The target was an OmpA family protein from Paraburkholderia.

Target sequence, possibly a single domain of the protein: MKGIRQLHINGYTDRLGSDAYNQQLSLQRAQTVREYLRNHGVTLPITAQGYGKANPLAECPRKKRDELVQCLAPNRRVEIDFVRDQG

Starting nanobody (VHH), numbered sequentially along its chain: QVQLQESGGGLVQAGESLRLSCAASGGTFSIAEMGWFRQAPGKEREFVASIIWILGKIYAMDFVKGRFTISRDNSKNTLYLQMNSLKPEDTAVYYCAAHGSVYLTLPLYNVDYWGQGTQVTVSS

Structure prediction before any mutation:
């Protein structure tokens, strides 16, 4: 883990559902991953945050409902970002 | 910034093995996930396998399981793809790929850095 001082775990949802539900779900996803990493020997400081429907990987314009849910799947994710020493 | 250089490609007969290498340089501490894609003539580039650097977790497509093994050498910042029991359908340009973040369950969904590619040709 050379040069890494912290991990940020960022949870996301798709744009379906309420903002409050998506915020809670995205936070829960990030927290679950944080606990997994801690239980598997990661000793760096870890923050976990939920961002709801922010930063979509897929936009999926004009899809029908069931095609839309499948198309939006990449947005329902957790990202791990590495914070470097000199940044 | 980060540069990826593949090597180890070539012409082999079906059933034989090759080991591909990908050396990373130029700010490699920014890499979180590395892996391999391949592109056969007339086809789209497709994911083969990846490894999450910090966790050692490996993702591999079913079509290569049991035949290809991805591994790493942290001291040399080098990624390997050991390819055994090669078939003509494995003929492709193999690309090393790296990304600065990890999207869990979405291996290398985005790629920040690509290598130049190395040709693997498997004859009957």
């Amino acid at each position: 883990m050379k040069g890494i001082r912290q991990l940020h775990i960022n949870g996301y949802t798709d744009r379906l559902g309420s903002d409050a539900y998506n915020q809670q779900l995205s936070l829960q996803r990030a927290q679950t991953v944080r606990e997994y990493l801690r239980n598997h020997g990661v000793t760096l400081p870890i923050t976990a945050q939920g961002y709801g429907k922010a930063n979509p990987l897929a936009e999926c314009p004009r899809k029908k409902r069931d095609e839309l849910v499948q198309c939006l799947a990449p947005n329902r994710r957790v990202e791990i970002d590495f914070v470097r020493d000199q940044g | 910034q980060v540069q990826l250089q593949e090597s180890g490609g070539g012409l082999v007969q079906a059933g034989e093995s090759l080991r591909l290498s990908c050396a990373a340089s130029g700010g490699t501490f920014s890499i979180a996930e590395m892996g391999w894609f391949r592109q056969a003539p007339g086809k789209e580039r497709e994911f083969v396998a990846s490894i999450i650097w910090i966790l050692g977790k490996i993702y591999a497509m079913d079509f290569v399981k049991g035949r290809f093994t991805i591994s790493r050498d942290n001291s040399k910042n080098t990624l390997y793809l050991q390819m055994n029991s090669l078939k003509p359908e494995d003929t492709a340009v193999y690309y090393c790929a790296a990304h600065g973040s990890v999207y869990l369950t979405l291996p290398l969904y985005n790629v920040d850095y690509w290598g130049q590619g190395t040709q693997v040709t498997v004859s009957s």

All structures and changes in binding described here were predicted by computation, not measured.

The first step was p.Tyr109Lys, in the binder's CDR3, where the tyrosine lay against target Leu57 and Pro74. With this mutation, predicted affinity fell steeply, and the starting design remained the running best. No reliable binding arrangement emerged. A flexible, charged lysine was probably a poor substitute for a broad ring against two nonpolar residues.

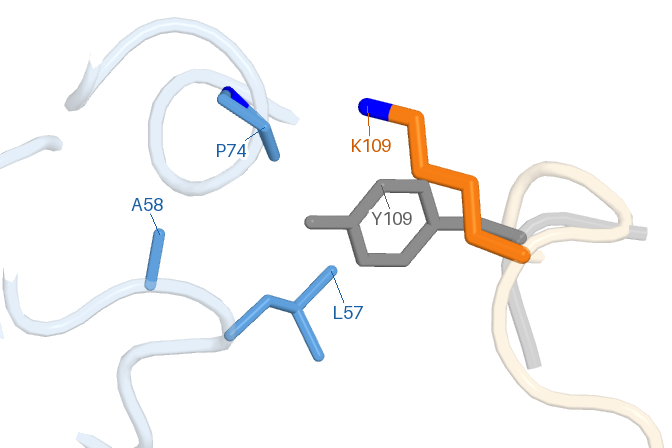
The p.Tyr109Lys variant overlaid on the earlier pose, with the old side chain gray, the new one orange, and target Leu57, Ala58 and Pro74 blue. Each close-up shows one of several predicted models, with close polar atoms joined by dashes; the text follows the consensus of the predictions, so the two can differ.

Next came p.Leu104Arg. This CDR3 leucine touched Val33 on a target helix and Val78 and Ile80 on a target strand, and formed a backbone hydrogen bond with Val78. The arginine form was predicted to grip far less tightly. It could not be placed with confidence, plausibly because a long, charged side chain did not suit this hydrophobic site.

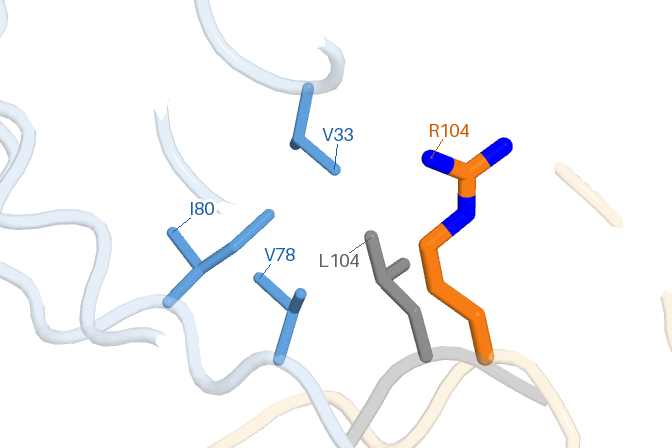
The p.Leu104Arg variant overlaid on the earlier pose, near target Val33, Val78 and Ile80.

The third step combined p.Val102Ile, p.Leu104Gly and p.Tyr109Lys. Besides the two sites just described, it altered binder Val102, whose backbone was hydrogen-bonded to that of target Ile80. The modelled binder was far inferior to the running best, with no dependable pose. Glycine removed a hydrophobic side chain, but the lysine had already been costly alone, so the other mutations could not be judged.

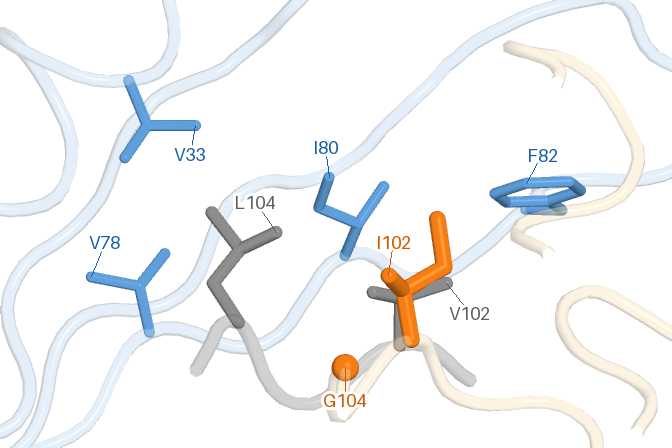
The p.Val102Ile and p.Leu104Gly mutations overlaid on the earlier pose, near target Val33, Val78, Ile80 and Phe82.

Then p.Phe29Ile, p.Ile54Thr and p.Tyr103Pro changed all three CDRs. Binder Phe29 had contacted target Arg84, Ile54 had met target Met1 and Phe82, and Tyr103 had touched target Leu57 and Glu79. The prediction flagged a large affinity loss, and the pose was uncertain. Proline may have distorted the CDR3 stretch paired with the target strand, and threonine offered less nonpolar surface, though neither was isolated.

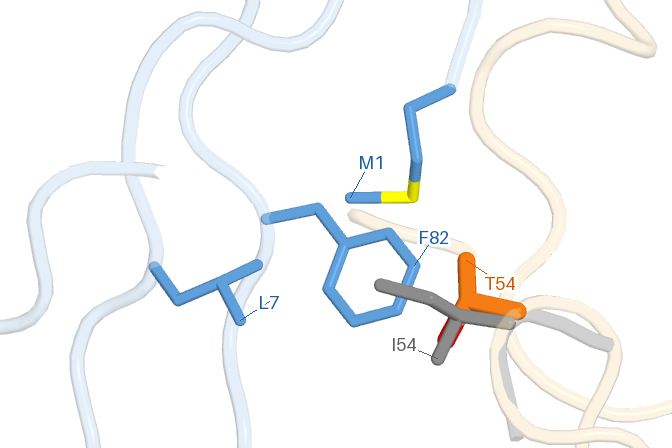
The p.Ile54Thr mutation overlaid on the earlier pose, near target Met1, Leu7 and Phe82.

The mutation p.Ala32Phe enlarged a CDR1 residue that rested against target Phe82. Computed affinity dropped sharply. No convincing complex formed, which suggested that the space beside the target's ring could take a methyl group but not a second ring.

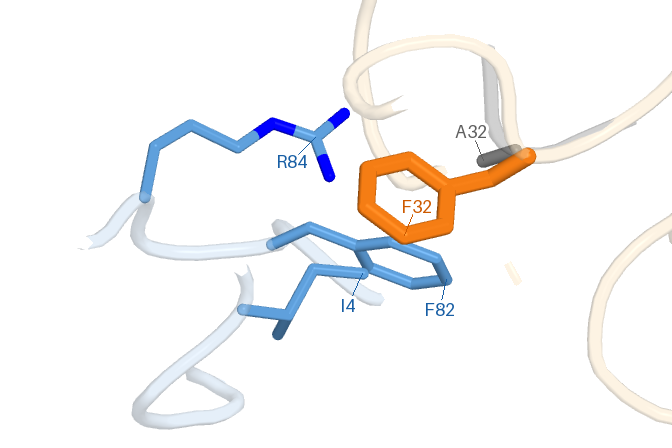
The p.Ala32Phe variant overlaid on the earlier pose, near target Ile4, Phe82 and Arg84.

The sixth step brought together p.Val102Ile, p.Leu104Asp and p.Tyr109Gly, at the binder positions facing target Ile80, the Val33 site and the Leu57 and Pro74 pair. This form was expected to hold the target much less tightly, and its placement was unresolved. Burying a carboxylate among hydrophobic residues and removing a ring were both plausible causes.

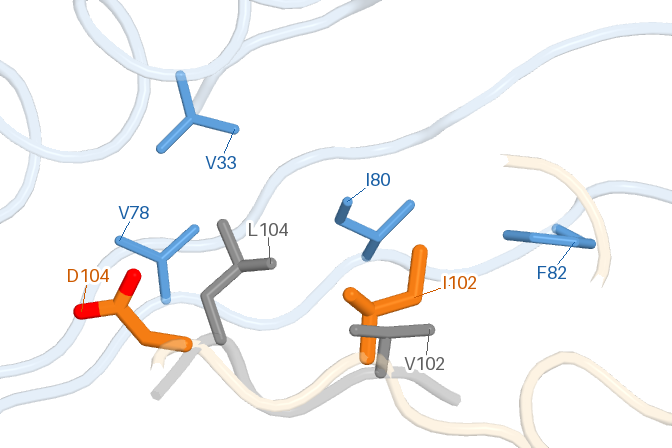
The p.Val102Ile and p.Leu104Asp mutations overlaid on the earlier pose, near target Val33, Val78, Ile80 and Phe82.

Then p.Tyr109Gly was tried alone, removing the side chain that covered target Leu57 and Pro74. In predicted binding it was far inferior to the running best, again without a trustworthy pose. Since glycine and lysine both fared badly, losing the tyrosine seemed a better explanation than adding a charge.

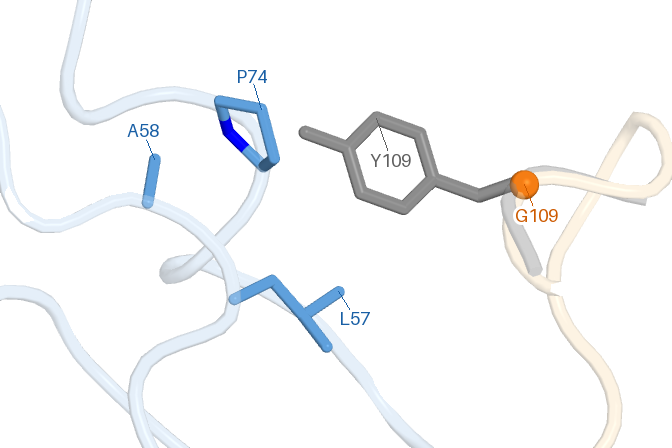
The p.Tyr109Gly variant overlaid on the earlier pose, near target Leu57, Ala58 and Pro74.

The next step joined p.Phe29Glu, p.Ile54Phe and p.Ser101Asn. Binder Phe29 had leaned on target Arg84 and hydrogen-bonded to it through the backbone, Ile54 had touched target Met1 and Phe82, and Ser101 had only grazed target Ile80 and Asp81. The prediction flagged an affinity gain, and this became the running best. Glu29 kept just the backbone bond, Phe54 met the same two partners, and Asn101 made fuller contact with Asp81. The larger side chains at 54 and 101 may have filled the interface better, but no single mutation could be credited.

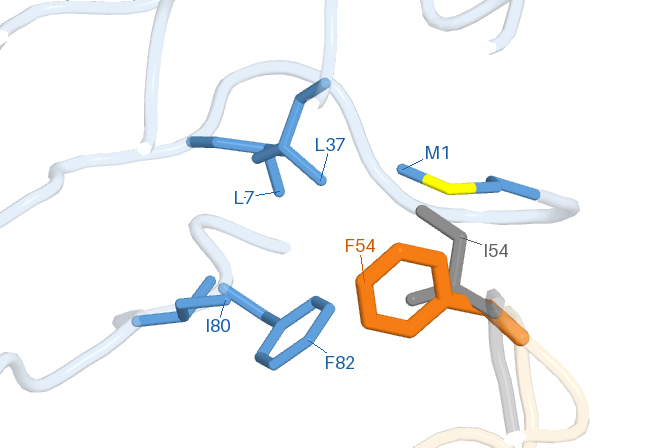
The p.Ile54Phe mutation, with target Met1, Leu7, Leu37, Ile80 and Phe82.

On that design, p.Asn101Gly, p.Leu104Phe and p.Tyr109Arg replaced the CDR3 residues touching target Asp81, the Val33 site, and Leu57 and Pro74. Predicted affinity fell a long way, and no pose was credible. Phenylalanine may have crowded its site, although replacing binder Tyr109 could have been enough.

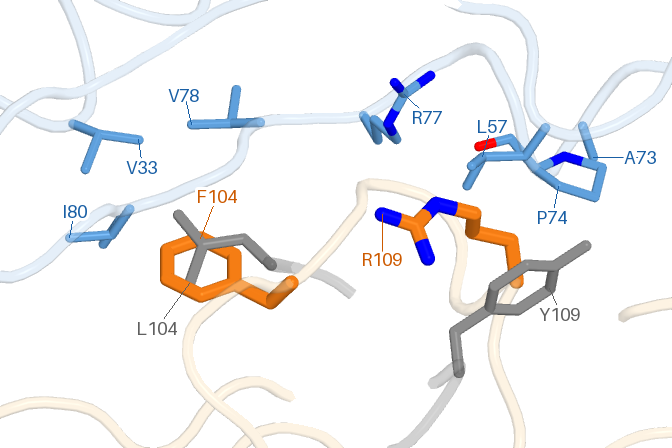
The p.Leu104Phe and p.Tyr109Arg mutations, with target Val33, Leu57, Pro74, Val78 and Ile80.

The tenth step was p.Glu29Ile, at a residue whose only contact was its backbone hydrogen bond to target Arg84. The isoleucine form gripped more tightly in the model and became the running best. It kept that bond and added contact with Gly3, in the target's N-terminal loop, which apparently suited a branched nonpolar side chain. The same isoleucine had been present in the fourth step, a reminder that a group's result says little about each member.

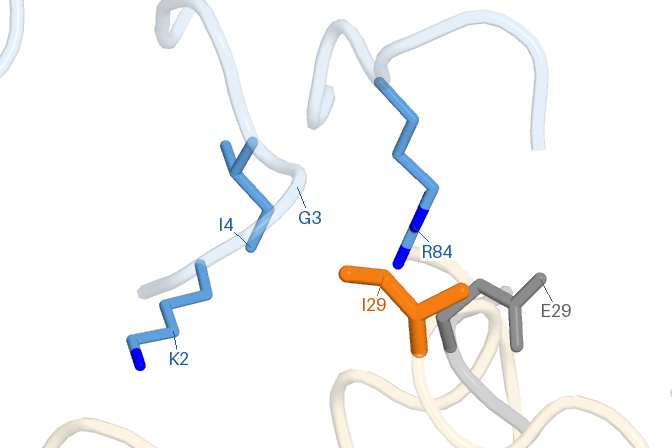
The p.Glu29Ile mutation, with target Lys2, Gly3, Ile4 and Arg84.

Next were p.Ala32Ile, p.Phe54Trp and p.Gly100Tyr. Binder Ala32 adjoined target Phe82, Phe54 by now reached target Met1, Leu37, Val42 and Phe82, and the Gly100 backbone was hydrogen-bonded to target Arg84. The computed result was far inferior to the running best, with no settled pose. All three mutations added bulk around Phe82 and Arg84, so crowding was a reasonable inference.

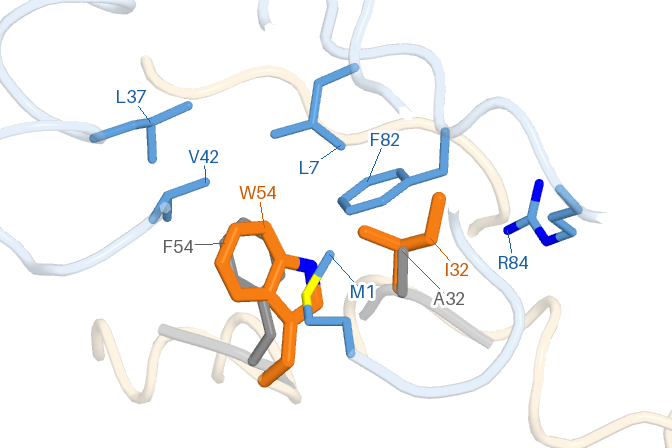
The p.Phe54Trp and p.Ala32Ile mutations, with target Met1, Leu37, Val42, Phe82 and Arg84.

The mutation p.Ile31Glu changed a CDR1 residue that only brushed target Arg84. The prediction flagged an affinity loss. Glu31 formed a salt bridge with Arg84 and touched target Ile4 and Phe82, but binder Ile29 lost both its Gly3 contact and its backbone bond to Arg84. The new charge pair seemed to cost more in neighbouring contacts than it returned.

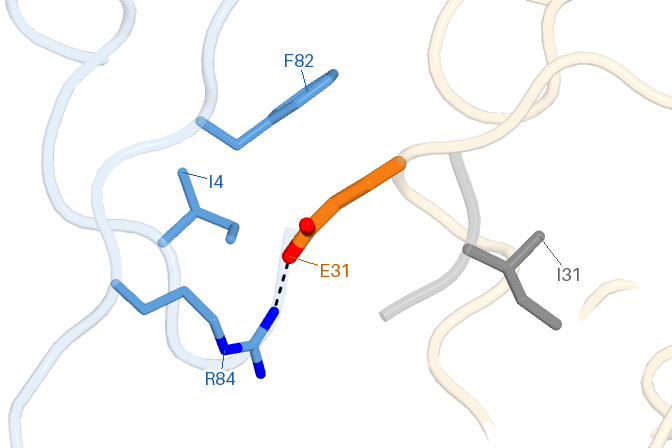
The p.Ile31Glu mutation, with target Ile4, Phe82 and Arg84.

Then p.Leu104Val shortened the side chain lying among target Val33, Val78 and Ile80. Predicted affinity rose, and the valine was carried forward. It kept all three contacts and the backbone bond with Val78, so the contacts did not explain the gain. Valine's preference for extended backbones may have helped it pair with the target strand.

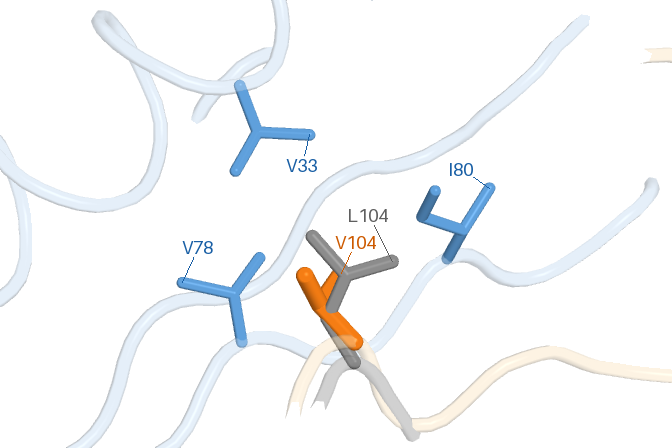
The p.Leu104Val mutation, with target Val33, Val78 and Ile80.

The following step combined p.Ile29Thr, p.Phe54Val and p.Leu55Asp. Binder Ile29 now touched target Gly3 and Ile4, Phe54 spanned the patch from target Met1 to Phe82, and Leu55 lay against target Leu37. This form was predicted to grip far less tightly and could not be positioned reliably. Each mutation reduced nonpolar surface, and the aspartate put a charge beside a leucine, probably a poor match.

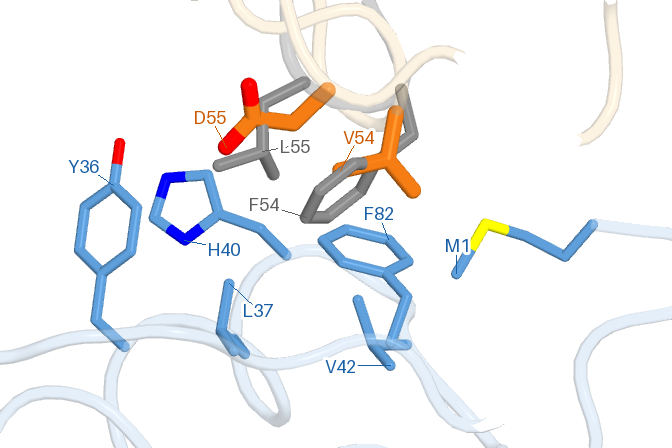
The p.Phe54Val and p.Leu55Asp mutations overlaid on the earlier pose, near target Met1, Leu37, Val42 and Phe82.

Next, p.Tyr109Phe removed only the hydroxyl from the ring against target Leu57 and Pro74. In modelled binding, this was far inferior to the running best. Phe109 kept Leu57 but lost Pro74, and binder Val104 lost target Val33. A ring alone thus appeared insufficient. The hydroxyl may have helped seat CDR3, though no hydrogen bond from it to the target was identified.

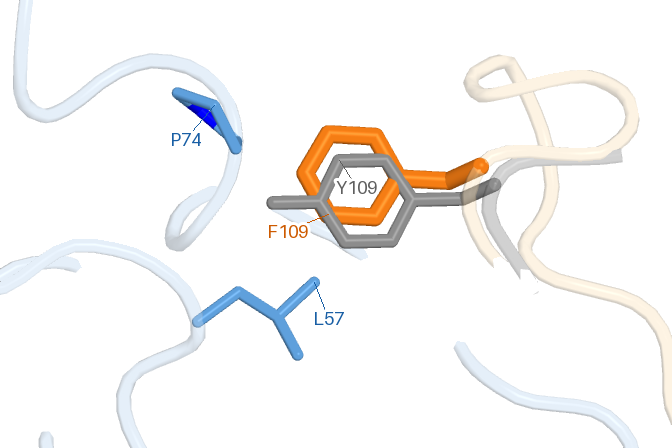
The p.Tyr109Phe mutation, with target Leu57 and Pro74.

The mutation p.Ile31Glu then returned, now alongside Val104, again replacing an isoleucine in marginal contact with target Arg84. The prediction flagged a large affinity loss. The salt bridge and the contacts with target Ile4 and Phe82 reappeared, but binder Ile29 and Ser30 lost their backbone bonds to Arg84, and Ala32 lost Phe82. In both backgrounds, the glutamate seemed to disturb the fit of CDR1.

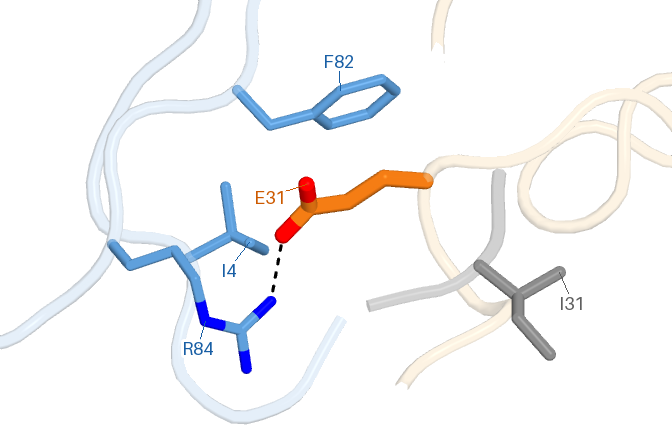
The p.Ile31Glu mutation, with target Ile4, Phe82 and Arg84.

Another step combined p.Ile29Ala, p.Ala32Ile and p.Tyr103Leu, at the binder residues touching target Gly3 and Ile4, Phe82, and Leu57 and Glu79, respectively. Computed affinity fell heavily, leaving no well-defined pose. The causes could not be separated, but every variant that enlarged Ala32 had fared badly, consistent with a tight space there.

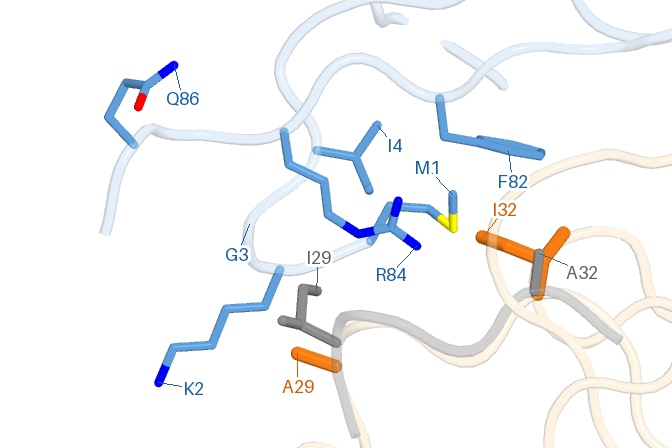
The p.Ile29Ala and p.Ala32Ile mutations, with target Gly3, Ile4, Phe82 and Arg84.

The mutation p.Ile29Glu restored glutamate where isoleucine touched target Gly3 and Ile4 and bonded through its backbone to Arg84. This form was predicted to grip less tightly, and isoleucine stayed. The backbone bond survived while both loop contacts vanished, supporting the inference that isoleucine's advantage came from the target's N-terminal loop.

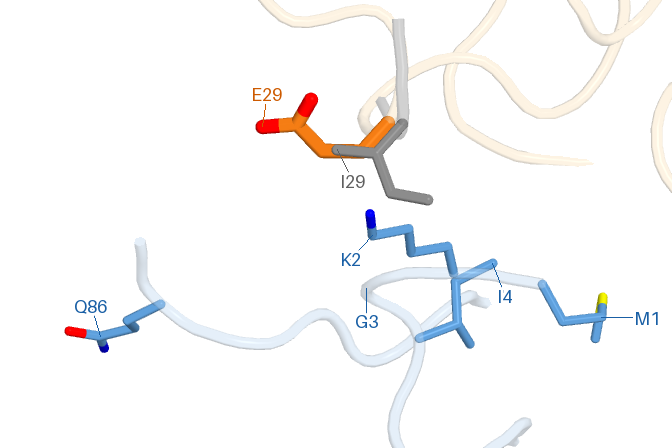
The p.Ile29Glu mutation, with target Met1, Lys2, Gly3 and Ile4.

The best design overall came from the thirteenth step and carried p.Phe29Ile, p.Ile54Phe, p.Ser101Asn and p.Leu104Val. It was predicted to bind far better than the start, with moderate confidence in its interface.

Final sequence: QVQLQESGGGLVQAGESLRLSCAASGGTISIAEMGWFRQAPGKEREFVASIIWFLGKIYAMDFVKGRFTISRDNSKNTLYLQMNSLKPEDTAVYYCAAHGNVYVTLPLYNVDYWGQGTQVTVSS

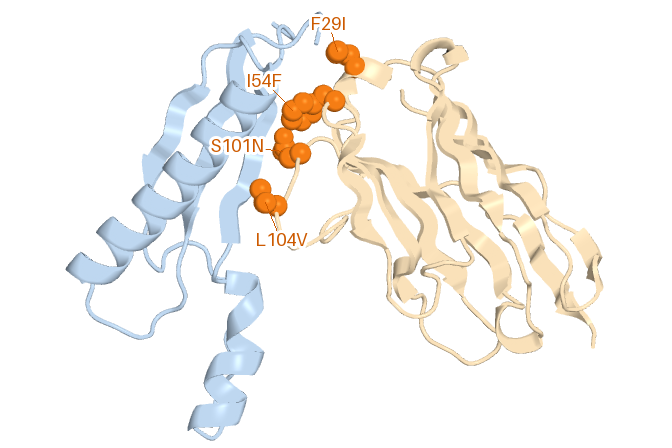
The final complex, with the target pale blue, the binder pale orange, and side chains that differ from the start as orange spheres.

For this target, the predictions favored a CDR3 running along the exposed strand, with binder Val102 and Val104 making backbone hydrogen bonds to target Ile80 and Val78, and Asn101 bonding to the backbone of target Phe82. Binder position 104 did best with a compact hydrophobe, and 109 with tyrosine specifically. Binder Tyr103 and Leu106 also lay against the target, though neither was varied alone.

Elsewhere on the binder, the predictions favored isoleucine over glutamate at 29 and a small residue at 32, with the backbones of 29, 30 and 100 engaging target Arg84. Phe54 and Leu55 covered the hydrophobic patch around target Leu37, although their separate contributions were untested. The predictions argued against charge at hydrophobic sites, extra bulk beside target Phe82, and a salt bridge gained at the expense of backbone hydrogen bonds.